# Reshaping a nanobody against a DUF3887 protein

The target is a DUF3887 domain-containing protein from Synechococcus elongatus.

Target sequence: MQTNTGQFRLRLLFNQQEQVVGYDLPDFVEPPEAVARNFVQALPKNQSLKARALLSPLLKTELFPQQVEQRWTTLQQRTGPFQQIVNVRNAGTEAGITLLLVEVRFRNADDSLFISLDGDNRITNVDFPENPRPN

Starting nanobody, numbered sequentially along the chain: QVQLVESGGGLVQAGGSLRLSCGASGTISRTFFTGWYRQASGKQRELVASIPGEIGTYYADSVKGRFTISRDNAKNTVYLQMNSLKPEDTAVYYCKATLFEDGKIHDYWGQGTQVTVSS

Here is the predicted structure of the unmutated complex.
């Protein structure tokens, strides 16, 4: 377990008199970089359910796994196949939205996917490069 | 250098509409966040709407259903259509763009455009 890179949120359970009667086990919250990495790693492995599990509830209603797979396939028509993730960088947070840059090496190009996370570290946007840089 | 210029502000009566434009000039790199903020006199600047990618638009609760953000990539312009305006919408509206340039993230702000909604 990556305790030095993870976060927990403890939830308390209350009865009708607002007295604490228990607690929910902490949700282990992956650090933002790991969420972005896990999402991009799921794409070449065709793990659509794993990728979808990382999306915010709002984005799930707007972006289905098939649409992500289509965009991923379209990108690779220009770049060649995925080879590896080179780096993941946290570019900062604006208005509760954190931007992660996932640098990917493809056979014929390098470029970054931009992954935006909300305050619960769920993906609220995925932006694929339109003009990948040849390598 | 990128410059952002807002336009379309002005005085309008309650219930009216305005469309704000945020045009970008200069060398435009990959944009990963564009948003409209507003700041009423004596208050903190707040995010009103954003369009960080092809999908995933955001709206503050106070403007949902009334404001629509959109983008015209051919013109490097982002719009904020503001309908059913209320006096509470009176503020200076700023556009912000965050670009990836030369391996770094850079924020750019416009100078702002005043929107005044009379009762």
């Amino acid at each position: 377990m990556q305790t030095n890179t993870g976060q927990f949120r403890l939830r308390l359970l209350f009865n009708q008199q607002e007295q604490v009667v228990g607690y929910d086990l902490p949700d282990f919250v992956e650090p933002p970089e790991a969420v972005a990495r896990n999402f991009v790693q799921a794409l070449p492995k065709n793990q659509s359910l794993k990728a979808r599990a990382l999306l915010s509830p709002l984005l799930k209603t707007e972006l289905f796994p098939q649409q992500v797979e289509q965009r991923w396939t379209t990108l690779q028509q220009r770049t060649g196949p995925f080879q590896q993730i080179v780096n993941v960088r946290n570019a900062g947070t604006e208005a509760g939205i954190t931007l992660l840059l996932v640098e990917v090496r493809f056979r014929n190009a390098d470029d970054s996917l931009f992954i935006s996370l909300d305050g619960d570290n769920r993906i609220t946007n995925v932006d694929f490069p339109e003009n990948p840089r040849p390598n | 250098q990128v410059q952002l210029v807002e336009s379309g502000g002005g005085l309008v009566q309650a219930g009216g509409s305005l469309r704000l434009s945020c045009g970008a000039s200069g060398t435009i790199s990959r944009t990963f966040f564009t948003g409209w903020y507003r700041q009423a006199s004596g208050k903190q600047r707040e995010l009103v709407a954003s369009i960080p990618g092809e999908i995933g638009t955001y709206y503050a609760d106070s403007v949902k259903g009334r404001f629509t953000i959109s983008r015209d990539n051919a013109k490097n312009t982002v719009y904020l259509q503001m309908n059913s305006l209320k006096p509470e919408d009176t503020a200076v509206y700023y556009c912000k763009a965050t670009l990836f340039e030369d391996g770094k993230i850079h924020d750019y702000w416009g100078q702002g455009t005043q929107v005044t909604v009379s009762s």

All structures and binding changes here are computed predictions, not measurements.

## Round 1: F33W and I105F

The binder's Phe33 (CDR1) rests on target Glu94, and its Ile105 (CDR3) on target Ala91. Would enlarging both hurt the binder's grip?

Result: Yes, predicted binding weakens, and the parent sequence stays. The variant has no reliable modelled placement, so contacts cannot explain the loss.

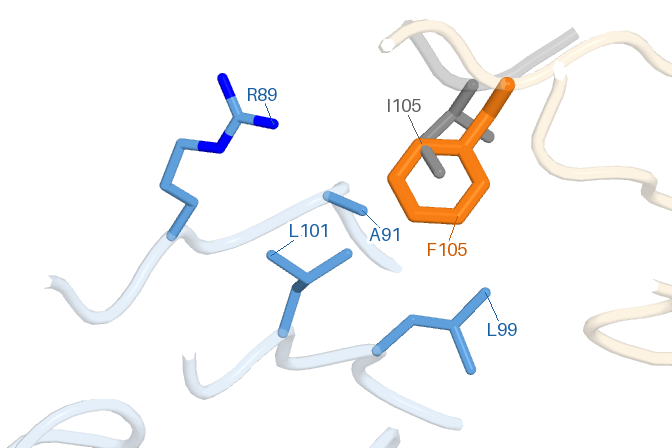
I105F near target Arg89, Ala91, Leu99 and Leu101, with the old side chain gray, the new one orange and target residues blue. Dashes in these pictures mark polar contacts in a single prediction; the text follows the consensus of the predictions, so the two can differ.

## Round 2: I55Y and Y58I

In the binder's CDR2, Ile55 touches target Leu59 and Leu63, while Tyr58 has no steady partner. True or false: these swaps make a weaker binder.

Result: False, predicted binding strengthens, and both are kept. Tyr55 meets target Leu59, Glu62 and Asn125, adding a backbone hydrogen bond to the last. Ile58 finds a nonpolar partner in target Ile97. Either swap could supply the gain.

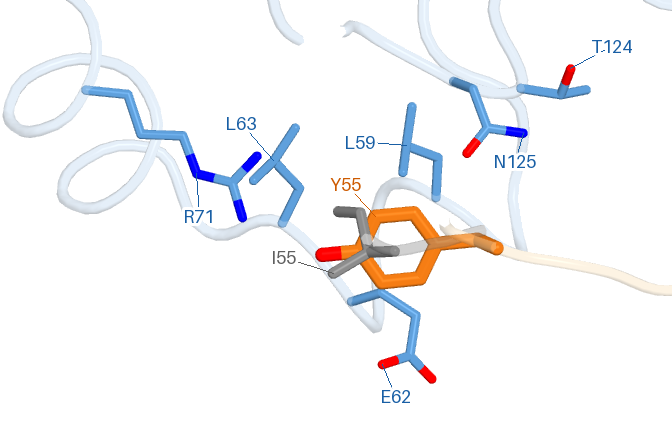
I55Y near target Leu59, Glu62, Leu63 and Asn125.

## Round 3: R30K

Binder Arg30 (CDR1) forms salt bridges with target Asp111 and Asp127, hydrogen-bonds to the target backbone at Ser112 and Asp127, and lies against target Phe114 and Pro129. Does R30K improve recognition?

Result: No, predicted recognition worsens, so arginine stays. Lysine holds only target Asp127. It keeps the charge but probably cannot bridge several partners as arginine's broad guanidinium group does.

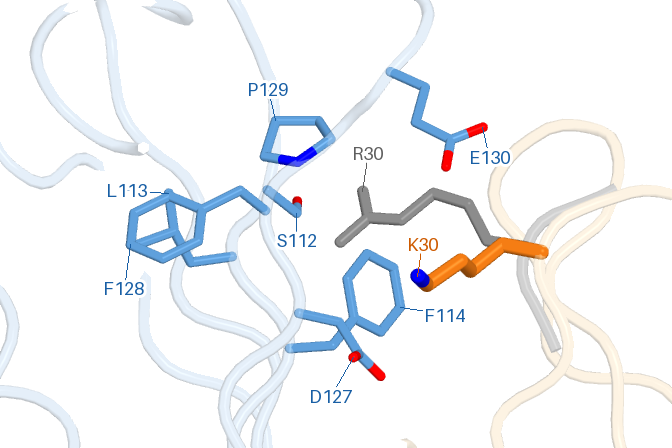
R30K near target Ser112, Phe114 and Asp127.

## Round 4: P52S

Binder Pro52 (CDR2) touches target Ile97 and makes a backbone hydrogen bond to target Asn125. How does P52S rate as a modification?

Result: Harmful, by prediction, and it is dropped. Serine only grazes target Ser116, Thr124 and Asn125, and binder Glu54 and Tyr55 also lose their backbone bonds to Asn125. Proline's rigid ring may hold the loop in shape.

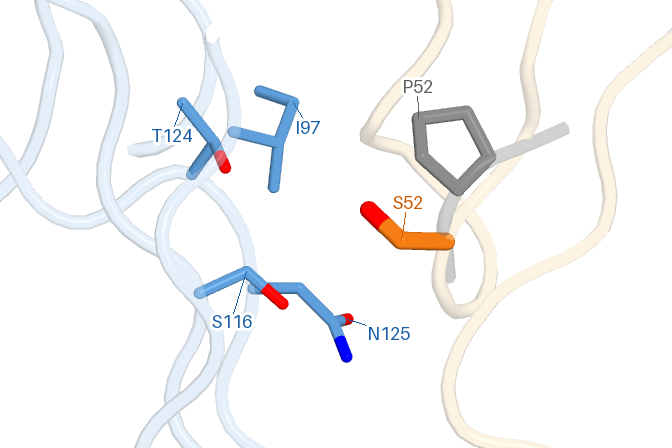
P52S near target Ile97, Ser116, Thr124 and Asn125.

## Round 5: Y55L

Binder Tyr55 lies against target Leu59, Glu62 and Asn125. Which is expected to bind more tightly, Y55L or the parent sequence?

Result: The parent sequence, which stays. Leucine retains target Leu59 and Glu62 but loses Asn125, suggesting that a smaller aliphatic side chain cannot span this patch.

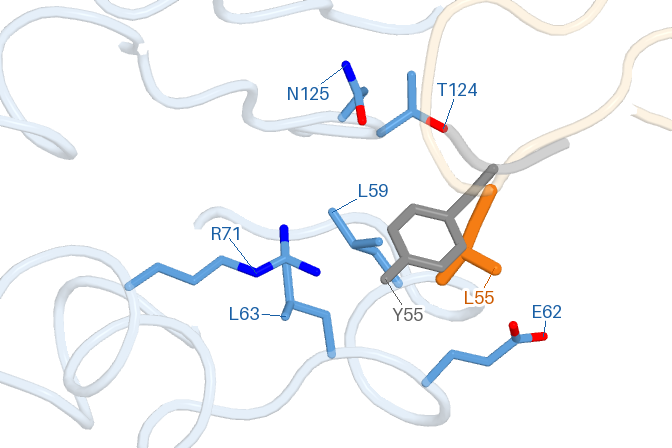
Y55L near target Leu59, Glu62 and Asn125.

## Round 6: F32W

Binder Phe32 (CDR1) sits against Leu99 on a target strand. Would F32W hurt the binder's grip?

Result: No, predicted binding improves greatly, and Trp32 joins the parent sequence. It covers target Glu94, Ile97, Leu99 and Phe114 and hydrogen-bonds to target Ser116. The larger indole ring probably fills this mostly nonpolar surface better, while offering an NH donor that phenylalanine lacks.

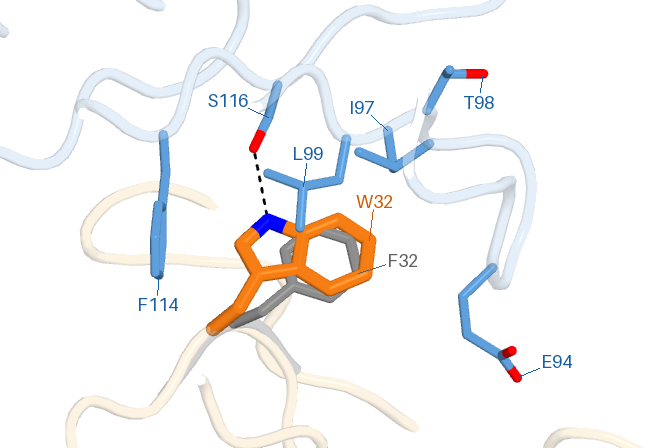
F32W near target Glu94, Ile97, Leu99, Phe114 and Ser116.

## Round 7: R30K

With Trp32 in place, binder Arg30 still bridges target Asp111 and Asp127. True or false: R30K makes this parent sequence a weaker binder.

Result: True, it is predicted to be much weaker and is discarded. Lysine makes neither salt bridge, instead touching target Glu130 and bonding to the backbone of target Phe128. Binder Glu54 also ends up near target Asp127, where like charges may repel.

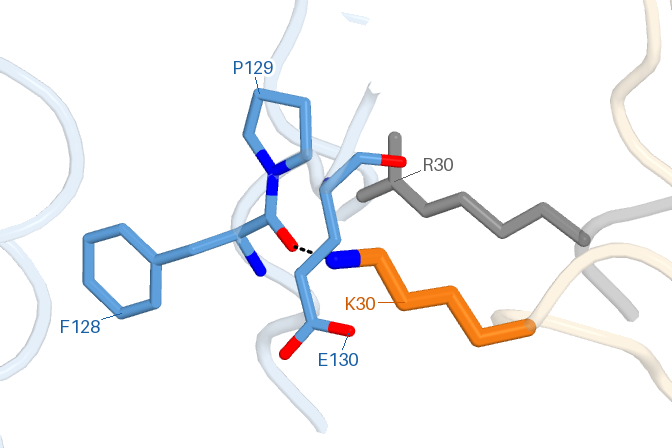
R30K near target Phe128, Pro129 and Glu130, with the old binder overlaid on the new pose.

## Round 8: F100I and G103Y

In CDR3, binder Phe100 covers target Leu101, Ser112 and Phe114, and binder Gly103 makes a backbone hydrogen bond to target Arg89. Do these swaps improve recognition?

Result: No, predicted recognition worsens, and the pair is dropped. Ile100 touches target Leu99, Leu101 and Phe114, while Tyr103 meets target Glu103 and Ser112. The Arg89 bond disappears and binder Trp32 leaves target Phe114, losses that may outweigh the new contacts.

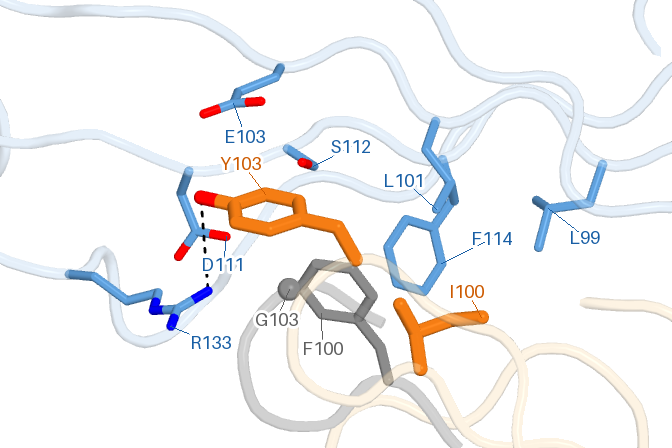
F100I and G103Y near target Leu101, Glu103, Ser112 and Phe114.

## Round 9: T98I and G103Y

Binder Thr98 (CDR3) has no lasting target contact, while Gly103 bonds to target Arg89. How does this pair of swaps rate?

Result: Beneficial, by prediction, and both carry forward. Ile98 reaches target Glu94, and Tyr103 rests on target Arg133 while preserving the Arg89 bond. The added packing probably helps, though neither swap is tested alone.

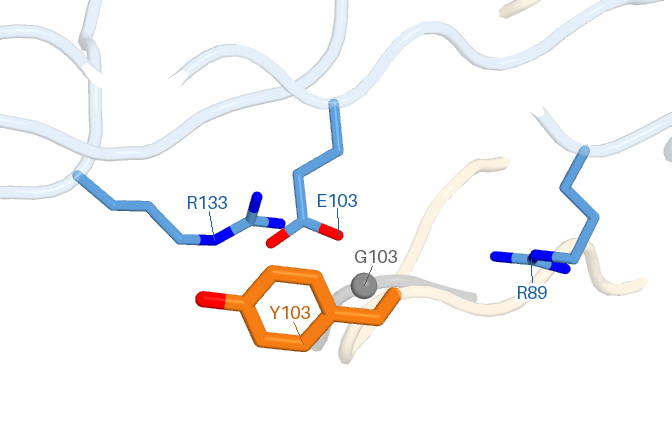
G103Y near target Arg89, Glu103 and Arg133.

## Round 10: F100G

Binder Phe100 still covers target Leu101, Ser112 and Phe114. Which is expected to bind more tightly, F100G or the parent sequence?

Result: The parent sequence, by far, so it stays. Glycine merely brushes target Phe114, and binder Pro52 and Tyr55 lose their backbone bonds to target Asn125. Removing the ring likely uncovers a hydrophobic patch, a cost that new CDR3 contacts do not repay.

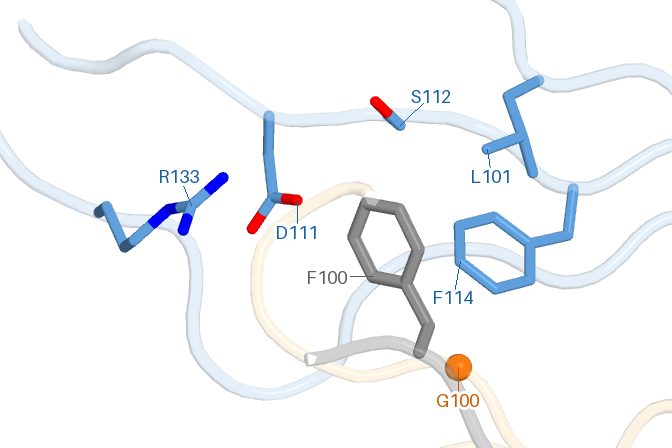
F100G near target Leu101, Ser112 and Phe114.

## Round 11: P52G and F100Y

Binder Pro52 engages target Ile97 and Asn125, and binder Phe100 engages target Leu101, Ser112 and Phe114. Would these swaps hurt the grip?

Result: Yes, predicted binding weakens sharply, and neither is kept. Gly52 only skims target Asn125, and CDR2's backbone bonds to it vanish. Tyr100 loses target Ser112. The resemblance to P52S suggests a loosened loop, but either swap may contribute.

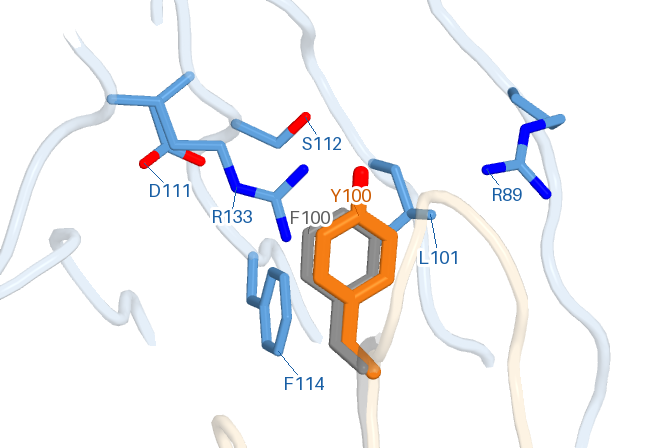
F100Y near target Leu101, Ser112 and Phe114.

## Round 12: Y55N

Binder Tyr55 now hydrogen-bonds to target Arg71, besides touching target Leu59, Glu62 and Asn125. True or false: Y55N makes a weaker binder.

Result: True, modelled binding weakens, so tyrosine stays. Asparagine keeps only a faint contact with target Asn125. Although polar, it seems too short to replace the ring and its hydroxyl.

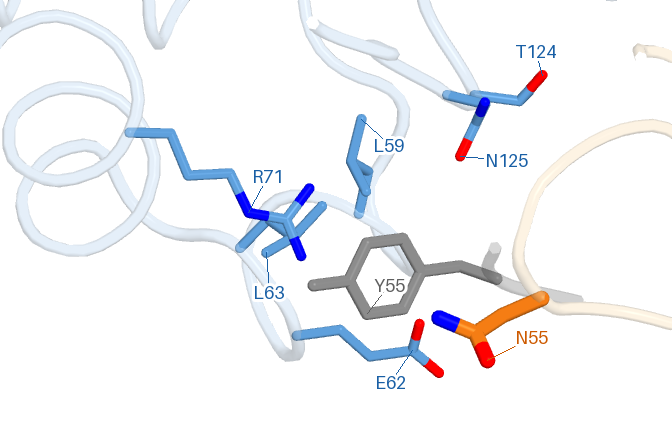
Y55N near target Leu59, Glu62, Arg71 and Asn125.

## Round 13: T31H and F33L

In CDR1, binder Thr31 grazes target Phe114, and binder Phe33 lies on target Glu94 and Ala95. Do these swaps improve recognition?

Result: No, predicted recognition is far worse, and both are dropped. His31 only brushes target Phe114 and Asp127, while Leu33 shifts to target Ile97. Binder Lys96 also stops packing against target Glu94. Poorer coverage there may matter, but the swaps cannot be separated.

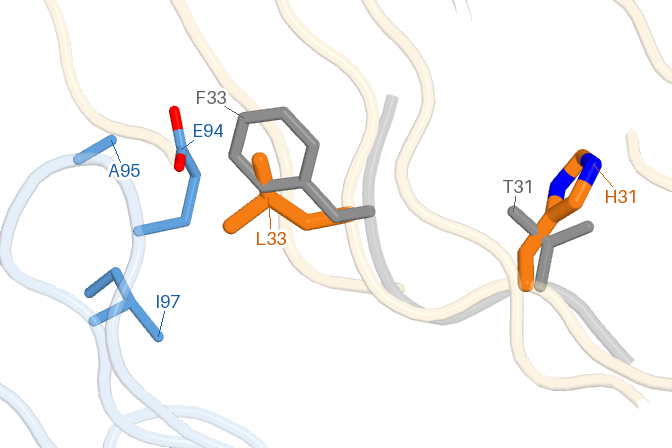
F33L and T31H, with target Glu94, Ala95 and Ile97.

## Round 14: R30K

In the parent sequence carrying Ile98 and Tyr103, Arg30 retains its network around target Asp111 and Asp127. How does R30K rate here?

Result: Very harmful, by prediction, and arginine stays. Lysine touches target Asp127 without a salt bridge, and binder Trp32 loses its bond to target Ser116. Arginine may therefore help position its neighbours too.

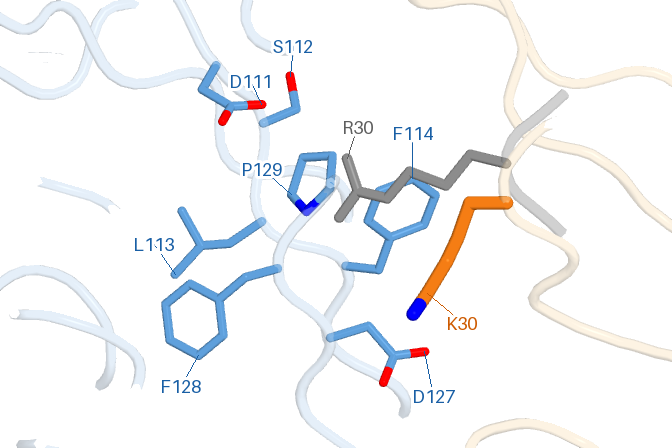
R30K near target Asp111, Ser112, Phe114 and Asp127.

## Round 15: P52L and E54R

Binder Pro52 touches target Ile97, binder Glu54 forms a salt bridge with target Arg71, and both make backbone bonds to target Asn125. Which is expected to bind more tightly, the variant or the parent sequence?

Result: The parent sequence, which is retained. Leu52 still touches target Ile97, but the Asn125 bonds are lost, and Arg54 puts a positive charge beside target Arg71. Both repulsion and altered loop shape are plausible causes.

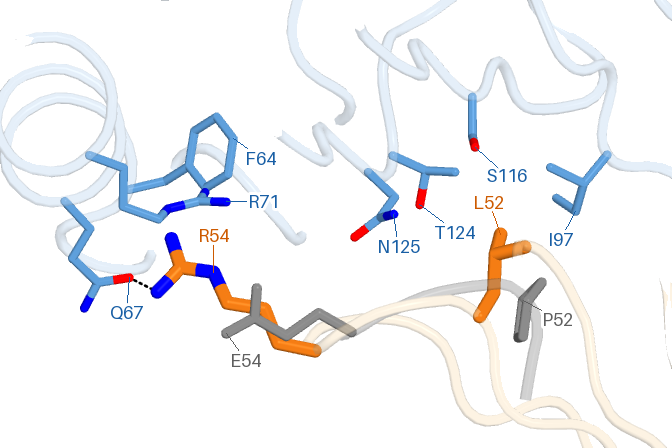
P52L and E54R near target Arg71, Ile97 and Asn125.

## Round 16: Y55F and D102G

Binder Tyr55 touches target Leu59, Glu62 and Asn125 and bonds to target Arg71, while binder Asp102 (CDR3) hardly reaches target Arg133. Would these swaps hurt the grip?

Result: Yes, predicted binding weakens, and neither is kept. Phe55 retains target Leu59, Glu62 and the Asn125 backbone bond but loses Arg71. Gly102 has no steady partner. The missing hydroxyl, a more flexible CDR3 or both could be responsible.

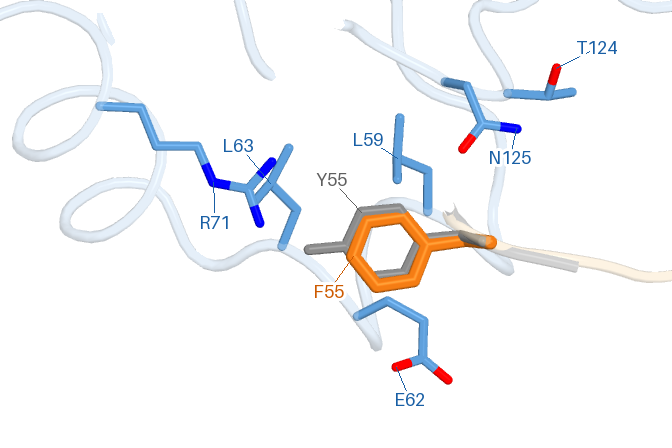
Y55F near target Leu59, Glu62, Arg71 and Asn125.

## Round 17: R30Y

Binder Arg30 pairs with target Asp111 and Asp127 while lying against target Phe114 and Pro129. True or false: R30Y makes a weaker binder.

Result: True, predicted binding falls steeply, and the swap is dropped. Tyrosine touches target Phe114 and hydrogen-bonds to target Asp127, but a neutral ring forms no salt bridges, which probably explains much of the loss.

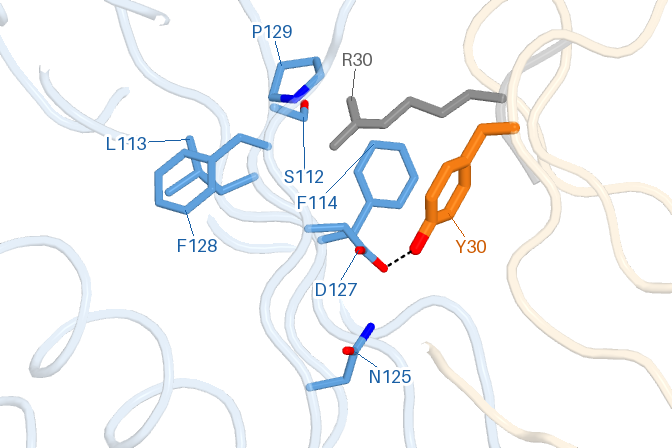
R30Y near target Ser112, Phe114 and Asp127.

## The best design: F32W, I55Y, Y58I, T98I and G103Y

Final sequence: QVQLVESGGGLVQAGGSLRLSCGASGTISRTWFTGWYRQASGKQRELVASIPGEYGTIYADSVKGRFTISRDNAKNTVYLQMNSLKPEDTAVYYCKAILFEDYKIHDYWGQGTQVTVSS

This design combines rounds 2, 6 and 9. It is predicted to bind far better than the starting nanobody, with a confidently modelled interface.

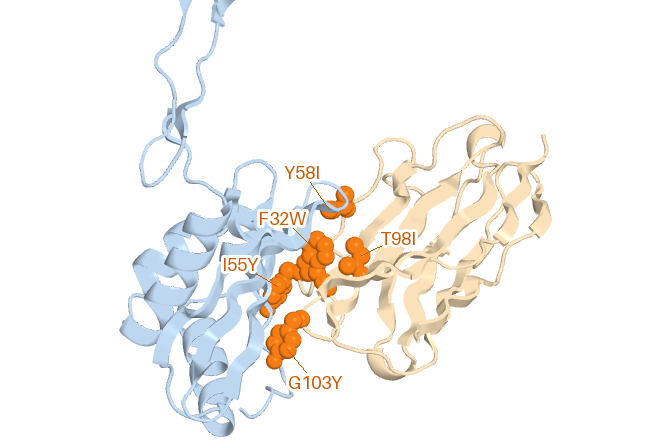
The final complex, with the target pale blue, the binder pale orange and the changed side chains as orange spheres.

## What this target wants from a binder

In CDR1, the predictions favor arginine at binder position 30, bridging target Asp111 and Asp127, and tryptophan at 32, covering nonpolar strand residues and bonding to target Ser116. In CDR2, they favor rigid Pro52 and aromatic, hydroxyl-bearing Tyr55 around target Asn125. In CDR3, they favor Phe100 over target Leu101 and Phe114.

Support for the binder's aromatic Phe33 and Tyr103, acidic Glu54 and nonpolar Ile58 and Ile98 is less direct, because it comes from paired swaps.

The predictions argue against lysine or tyrosine at binder position 30, replacing Pro52, shrinking residues 55 or 100 and, more tentatively, placing a positive charge beside target Arg71.